# A nanobody against RuvC from Methylacidiphilum

The target was Methylacidiphilum RuvC, a crossover junction endodeoxyribonuclease that resolves Holliday junctions in DNA. The site lay mostly on helices, with adjoining loops and a short stretch of strand.

Target sequence: MNKPIRILGIDPAIRKMGYGIVESNGDSVQLISYGVINGNGNDQVRRLRQLYDGLFEIVQKYVPEQVAMESVIFVQNRKTAIDMGAARGVALLLFSLKDLPVFEYSPRTVKIAATGRGSARKEQVSFMVRAILSLNYSPPADAADALAVALAHVHNLWNVRKGYDFIS

Starting nanobody: QWQLVESGGGLVQAGGSLRLSCTASGFSLSTYHVGWYRQTAGNEREWVAFITIGGSTGYADSVKGRFTISRDNAKNTVYLQMNSLKPEDTAVYYCATWLANSVFPHSWGQGTPVTVSS

A model of the two together, with the target as the first chain:
Amino acid sequence: MNKPIRILGIDPAIRKMGYGIVESNGDSVQLISYGVINGNGNDQVRRLRQLYDGLFEIVQKYVPEQVAMESVIFVQNRKTAIDMGAARGVALLLFSLKDLPVFEYSPRTVKIAATGRGSARKEQVSFMVRAILSLNYSPPADAADALAVALAHVHNLWNVRKGYDFIS
Amino acid sequence: QWQLVESGGGLVQAGGSLRLSCTASGFSLSTYHVGWYRQTAGNEREWVAFITIGGSTGYADSVKGRFTISRDNAKNTVYLQMNSLKPEDTAVYYCATWLANSVFPHSWGQGTPVTVSS
Repeated sequence: MNKPIRILGIDPAIRKMGYGIVESNGDSVQLISYGVINGNGNDQVRRLRQLYDGLFEIVQKYVPEQVAMESVIFVQNRKTAIDMGAARGVALLLFSLKDLPVFEYSPRTVKIAATGRGSARKEQVSFMVRAILSLNYSPPADAADALAVALAHVHNLWNVRKGYDFIS
Repeated sequence: QWQLVESGGGLVQAGGSLRLSCTASGFSLSTYHVGWYRQTAGNEREWVAFITIGGSTGYADSVKGRFTISRDNAKNTVYLQMNSLKPEDTAVYYCATWLANSVFPHSWGQGTPVTVSS
């Protein structure tokens, strides 16, 4: 039996940062928690502090062992790219200070892990997250995205079972 | 021993209907989520429809309103009712089972080809 690993998935954003926490010791996965950290401050500086403080509380409460984040491939809007970069920087700094290893996954990889299809729409990803984690309620969209990232990491960690490749 | 077999595929004209079946032998489907997938040559396998252990259903946008997935645990079978078929629905259709709380499919069927002629 593999020892369980607790994984924090995050979906960084300046105004709403989704998080999801799962635990897995193999191809089985258990939900621990999920939610959204709001950056509702009047300016970027206060929003970044709110995101940092919220992440710090989550890490302190749940004590994850590894972090999964969605990688940035391309962002057309310059303002959005700067805001995303700032939110990511705050999260990465915290994880570094806590000696938490961070693993990044492309949006396509996250969709493949959740649905078997790299071009899946968000509704399909959300449905599969709920099915895999046996959720009775729909999580907020940002939390569902973060959970999907965490599940991609679980999939990567235990990919020694290579016979389950959806993509050929 | 353990088998998952798709049936009901074939040739049909556009606008027509087919009912696919995914039947298990050697184990009970009642404890698995079941998904229908399809694949055309040179393309990735596409998620089509999914039914959970508890009966919740999900569909790809391309088939919503035309396809219906259903479960009959007494017959150990999951169905895909495909209505208003289009030539772009032409593919090999596969069913797959998923254990509760697993990120990997448990098993796949061998596939049943569907051809929709214009």

All structures, gains and losses described here were computational estimates, not measurements. Numbering is sequential along each chain rather than by an antibody scheme. Each design added swaps to the best binder so far, called the reference.

## The CDR2 face and the CDR3 loop

The first design combined F50M, V103S and F104N. Binder Phe50 had rested on target Phe127 and Met128, Val103 on target Val154 and His155, and Phe104 on target His155, Trp158 and Tyr164. The model said these swaps greatly weakened the interface. No reliable pose emerged, perhaps because so much nonpolar surface went at once.

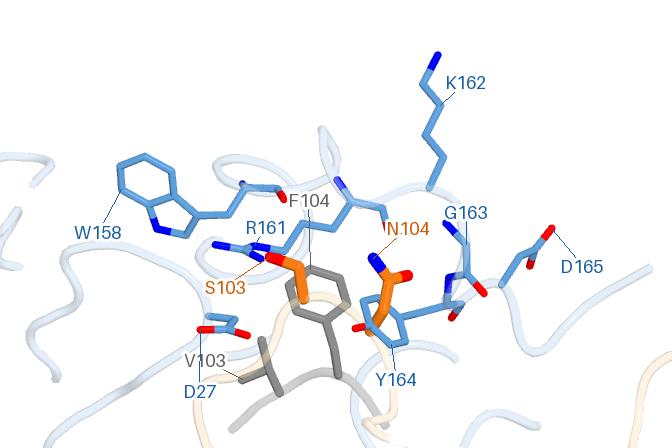
V103S and F104N overlaid on the reference pose near target Trp158 and Tyr164, with old side chains gray, new ones orange and target residues blue. These views use one predicted model apiece and draw its polar contacts as dashes; a bond that most other predictions lack is treated as absent in the text.

T52F, G58Y and F104E changed binder Thr52, which lay against target Phe127, Gly58, which grazed it, and Phe104 again. This binder was predicted to stick far worse than the reference. Its placement was uncertain, though two added rings might have crowded target Phe127.

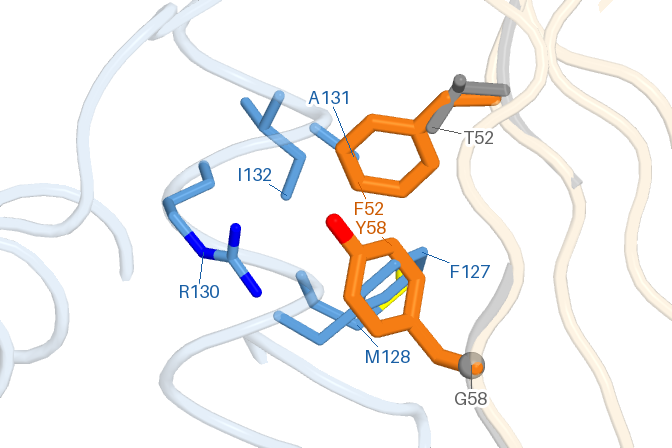
T52F and G58Y overlaid on the reference pose near target Phe127 and Met128.

S102T and F104W enlarged binder Ser102, which brushed target Asp27 and Ile132, and the ring beside target Trp158. Predicted binding strength fell far below the reference's. Without a trustworthy pose, the cause stayed unclear.

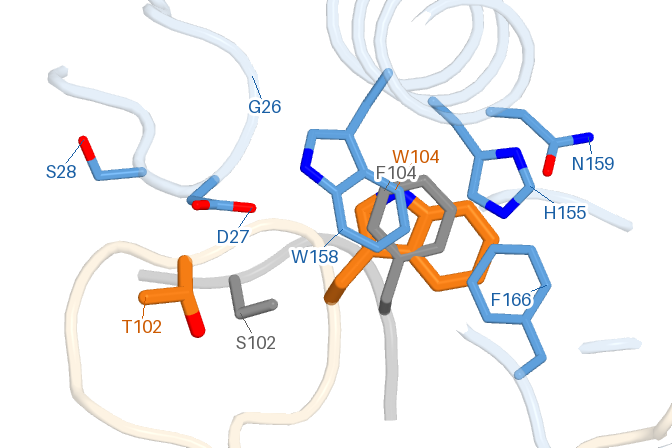
F104W and S102T near target Asp27, His155 and Trp158.

F50Y and G58A added a hydroxyl and a methyl group beside target Phe127. The computed verdict was much weaker binding. The binder found no dependable position, possibly because one addition fitted poorly against the helix.

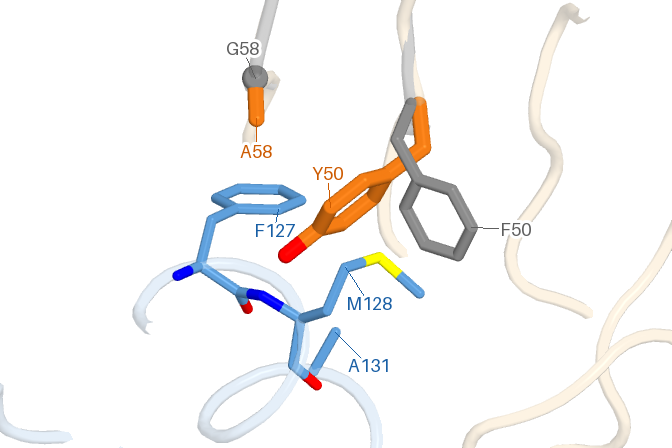
F50Y and G58A overlaid on the reference pose near target Phe127, Met128 and Ala131.

Y32F and G58N replaced binder Tyr32, which had no consistent contact, and the glycine skimming target Phe127. The model indicated a stronger interface, and this design became the reference. Binder Asn58 lay against target Phe127 and His33 settled onto target Ala131, while Trp98 left target Ile132. Better coverage of the target ring plausibly helped, although neither swap was tested alone.

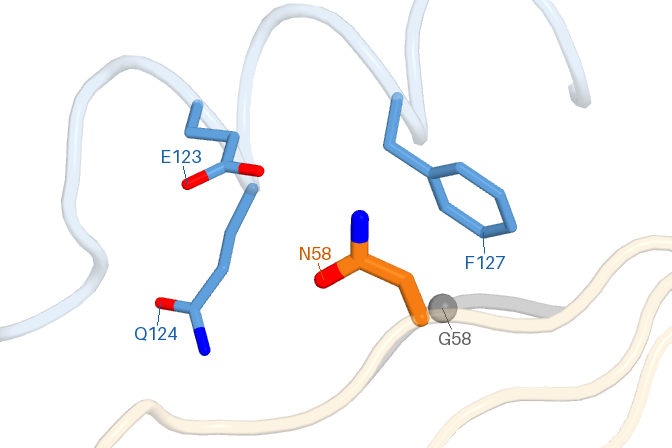
G58N near target Glu123, Gln124 and Phe127.

## Backbone pairing and neighboring side chains

T52A, S56Y and N101V altered two binder residues beside target Phe127, plus Asn101, which paired backbones with target Val29 and Ile132 and hydrogen-bonded to target Ser134. The resulting binder was expected to hold far less well than the reference. It could not be placed reliably; valine's inability to form side-chain hydrogen bonds may have contributed.

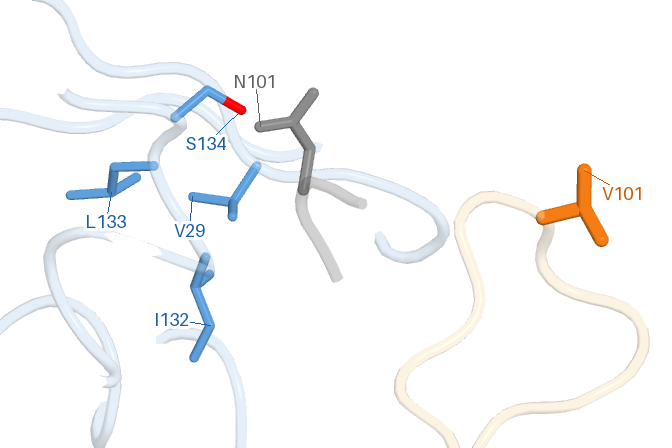
N101V overlaid on the reference pose near target Val29, Ile132 and Ser134.

N58Q, N101H and F104E changed the binder's partners for target Phe127, Ser134 and Trp158, respectively. Modelled binding strength was far lower than the reference's. With three patches altered and the pose unresolved, no single swap could be blamed.

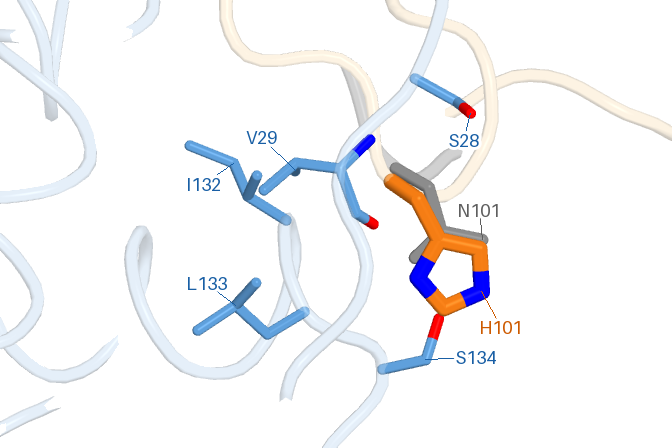
N101H near target Val29, Ile132 and Ser134.

S56L, T57I and V103I replaced binder Ser56 and Thr57, both grazing target Phe127, and Val103, nestled against target Leu151, Val154 and His155. The prediction was weaker binding. Binder Leu56 reached target Phe127 and Arg130, Ile103 kept valine's partners, and Phe104 gained target Asp27. These added contacts did not explain the loss.

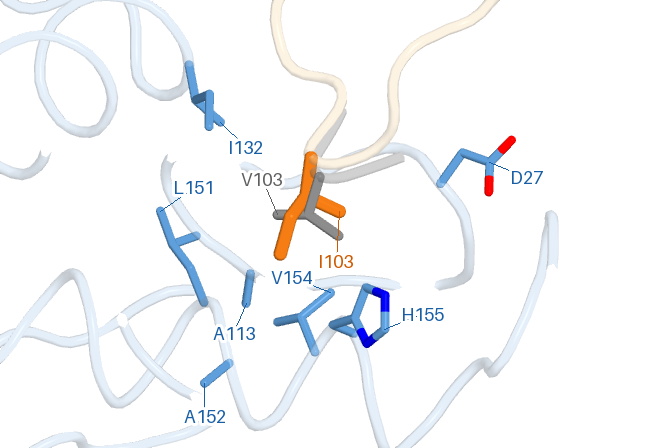
V103I near target Leu151, Val154 and His155.

N58D and F104L changed binder Asn58, on target Phe127, and Phe104, on target His155, Trp158, Asn159 and Tyr164. According to the model, the interface weakened sharply. No convincing pose remained, but the new aspartate might have repelled nearby target Glu123.

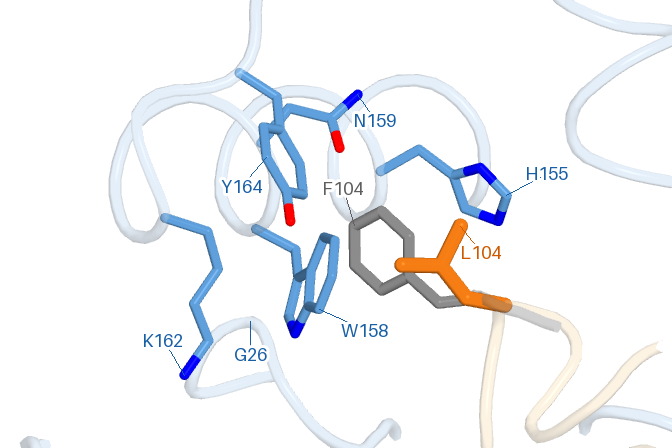
F104L near target His155, Trp158 and Tyr164.

## Around target Met128

F50N, S102L and P105E replaced the binder ring over target Phe127 and Met128, a serine brushing target Asp27, Val29 and Ile132, and a proline grazing target Phe166. This binder was predicted to stick much worse than the reference. Its pose was undetermined, though a small polar asparagine would probably cover that hydrophobic patch poorly.

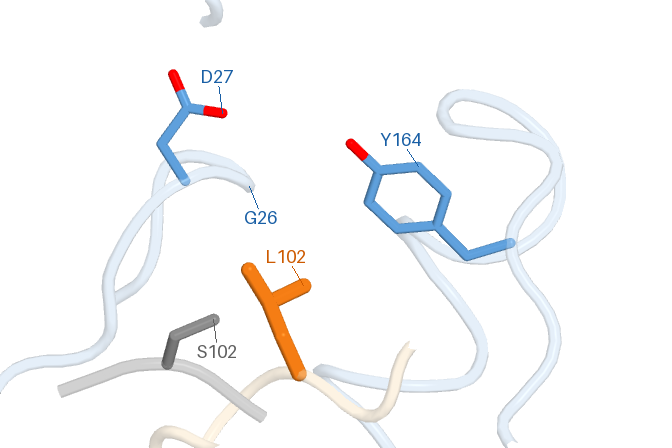
S102L overlaid on the reference pose near target Gly26, Asp27 and Tyr164.

S28T, F32Y and W98F altered two CDR1 residues without stable contacts, and binder Trp98, which lay on target Thr115, Gly116 and Met128. Computed binding strength dropped far below the reference's. The geometry was uncertain; the smaller ring may have left a gap.

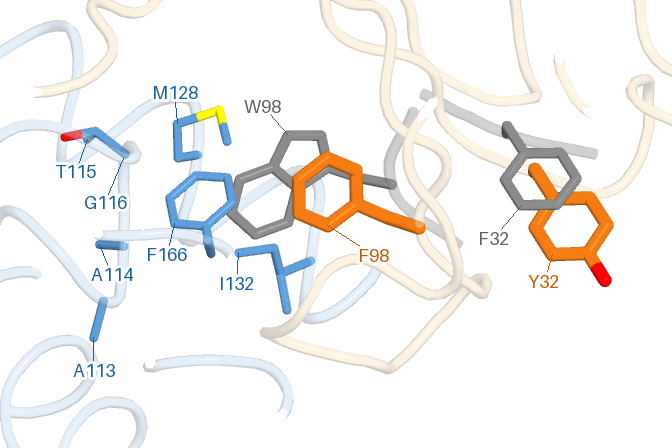
W98F and F32Y, shown with target Thr115, Gly116 and Met128.

F50R, N58F and W98H changed three binder residues that together covered target Phe127 and Met128. The calculation returned greatly weakened binding. No credible pose formed, consistent with charged or polar groups suiting this greasy surface badly.

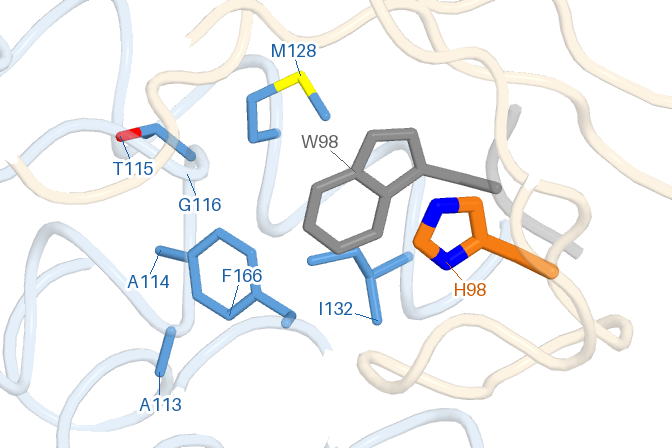
W98H near target Thr115, Gly116 and Met128.

## CDR3 between target Asp27 and Tyr164

S56L and F104L revisited the binder serine grazing target Phe127 and the ring against target His155, Trp158, Asn159 and Tyr164. The model said the interface weakened. Binder Leu56 again met target Phe127 and Arg130, while Leu104 lay against only target Asp27 and Trp158. Either swap could have been responsible. The loss was milder than when F104L accompanied N58D, casting further suspicion on that aspartate.

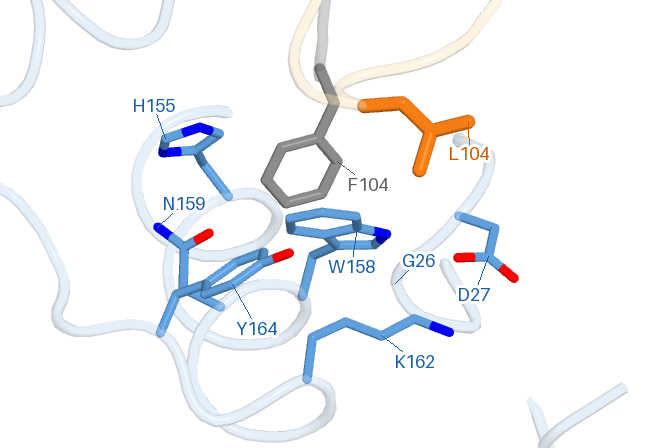
F104L near target Asp27, His155 and Trp158.

S28T, S102R and F104T changed binder Ser28, which lacked a steady partner, Ser102, lightly touching target Asp27, Val29 and Ile132, and the same Phe104 ring. This binder was predicted to stick better and became the reference. Binder Arg102 formed a salt bridge with target Asp27 and a hydrogen bond with target Ser28. Binder Thr104 made only glancing contacts, Trp98 exchanged target Thr115 for Ile132 and Tyr164, and Val103 lost target Leu151. The new charge pair probably helped, though it was never isolated, and the ring proved dispensable in this combination.

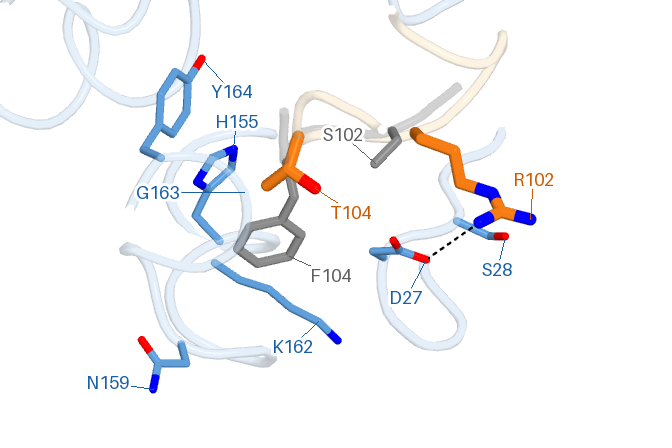
F104T and S102R near target Asp27, Ser28 and His155.

## CDR3 beside target Ser134

L99R, A100P and H106S replaced binder Leu99 and His106, neither in steady contact, and Ala100, which skimmed target Ile132 and Ser134. Predicted binding strength rose, making this the reference. The swapped positions gained no contacts, but binder Thr104 now hydrogen-bonded to target Asp27, and the backbone of binder Tyr59 to target Gln124. The benefit may have been indirect, perhaps through proline stiffening the loop.

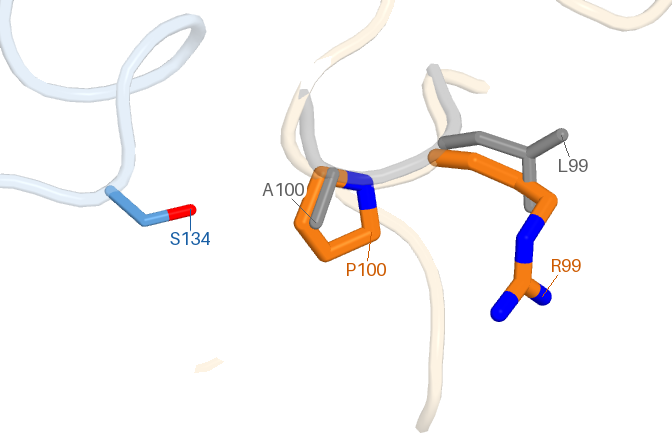
A100P and L99R, shown with target Ser134.

T57I, N101Y and T104L changed binder Thr57, grazing target Phe127, Asn101, bonded to target Val29, Ile132 and Ser134, and Thr104, bonded to target Asp27 and touching target Val160 and Gly163. The computed verdict was far weaker binding. Binder Tyr101 kept the backbone pairing and leaned on target Leu133 and Ser134, Leu104 met target His155 and Trp158, and Ile57 stayed peripheral. Lost hydrogen bonds to target Ser134, Asp27, Ser28 and Gln124 likely outweighed the added packing.

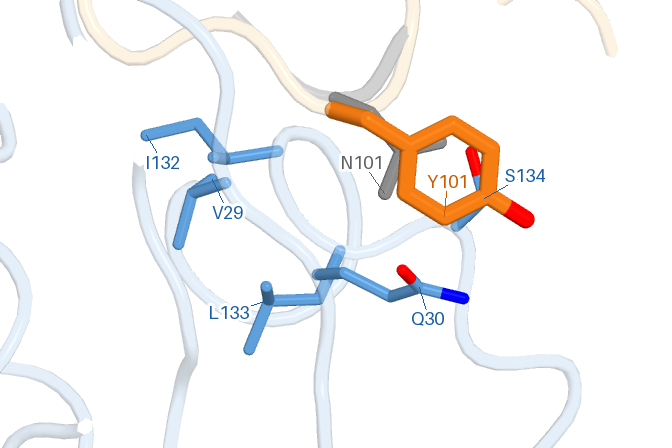
N101Y near target Val29, Leu133 and Ser134.

N58W and N101M replaced binder Asn58, by now hydrogen-bonded to target Glu123 while resting on target Phe127, and Asn101 with its bonds to target Val29, Ile132 and Ser134. This binder was expected to stick far worse than the reference. It had no well-defined pose, possibly because neither replacement could reproduce an amide's hydrogen bonding.

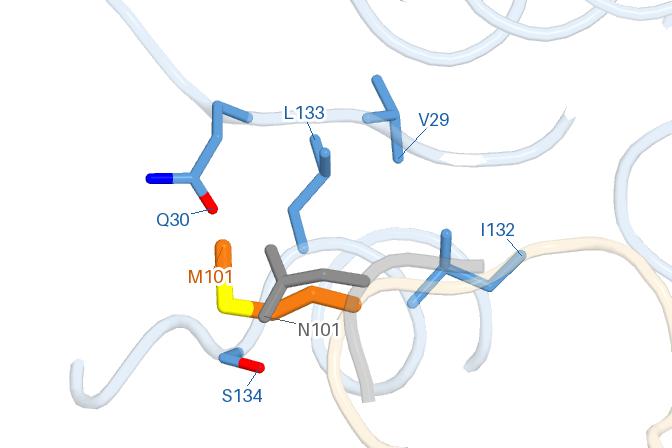
N101M overlaid on the reference pose near target Val29, Ile132 and Ser134.

## What this target wants from a binder

The best design carried S28T, Y32F, G58N, L99R, A100P, S102R, F104T and H106S, and was predicted to bind far better than the start.

Final nanobody: QWQLVESGGGLVQAGGSLRLSCTASGFTLSTFHVGWYRQTAGNEREWVAFITIGGSTNYADSVKGRFTISRDNAKNTVYLQMNSLKPEDTAVYYCATWRPNRVTPSSWGQGTPVTVSS

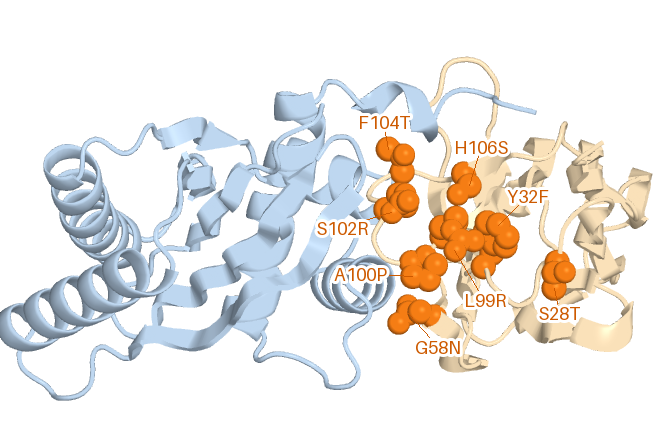
The final complex, with the target pale blue, the binder pale orange and side chains differing from the start as orange spheres.

The predictions favored an aromatic center, with binder Trp47, Phe50 and Trp98 around target Met128, and a compact hydrophobic Val103 against target Val154 and His155. Around these, they favored matched polar groups: binder Asn58 by target Glu123 and Phe127, Asn101 by target Ser134, and Arg102 with Thr104 by target Asp27. The binder's framework residues Glu44, Glu46 and Asp61 paired with target arginines, although they, like Trp47, were never varied.

The predictions disfavored every design that replaced binder Phe50, Trp98, Asn101, Val103 or the newly gained Asn58, or that put a bulky residue at position 56. Because swaps always came in groups, these warnings apply most firmly to the combinations tried. Overall, the modelled interface rewarded keeping the hydrophobic center and adding polar partners around it, while extra bulk at the expense of hydrogen bonds fared poorly.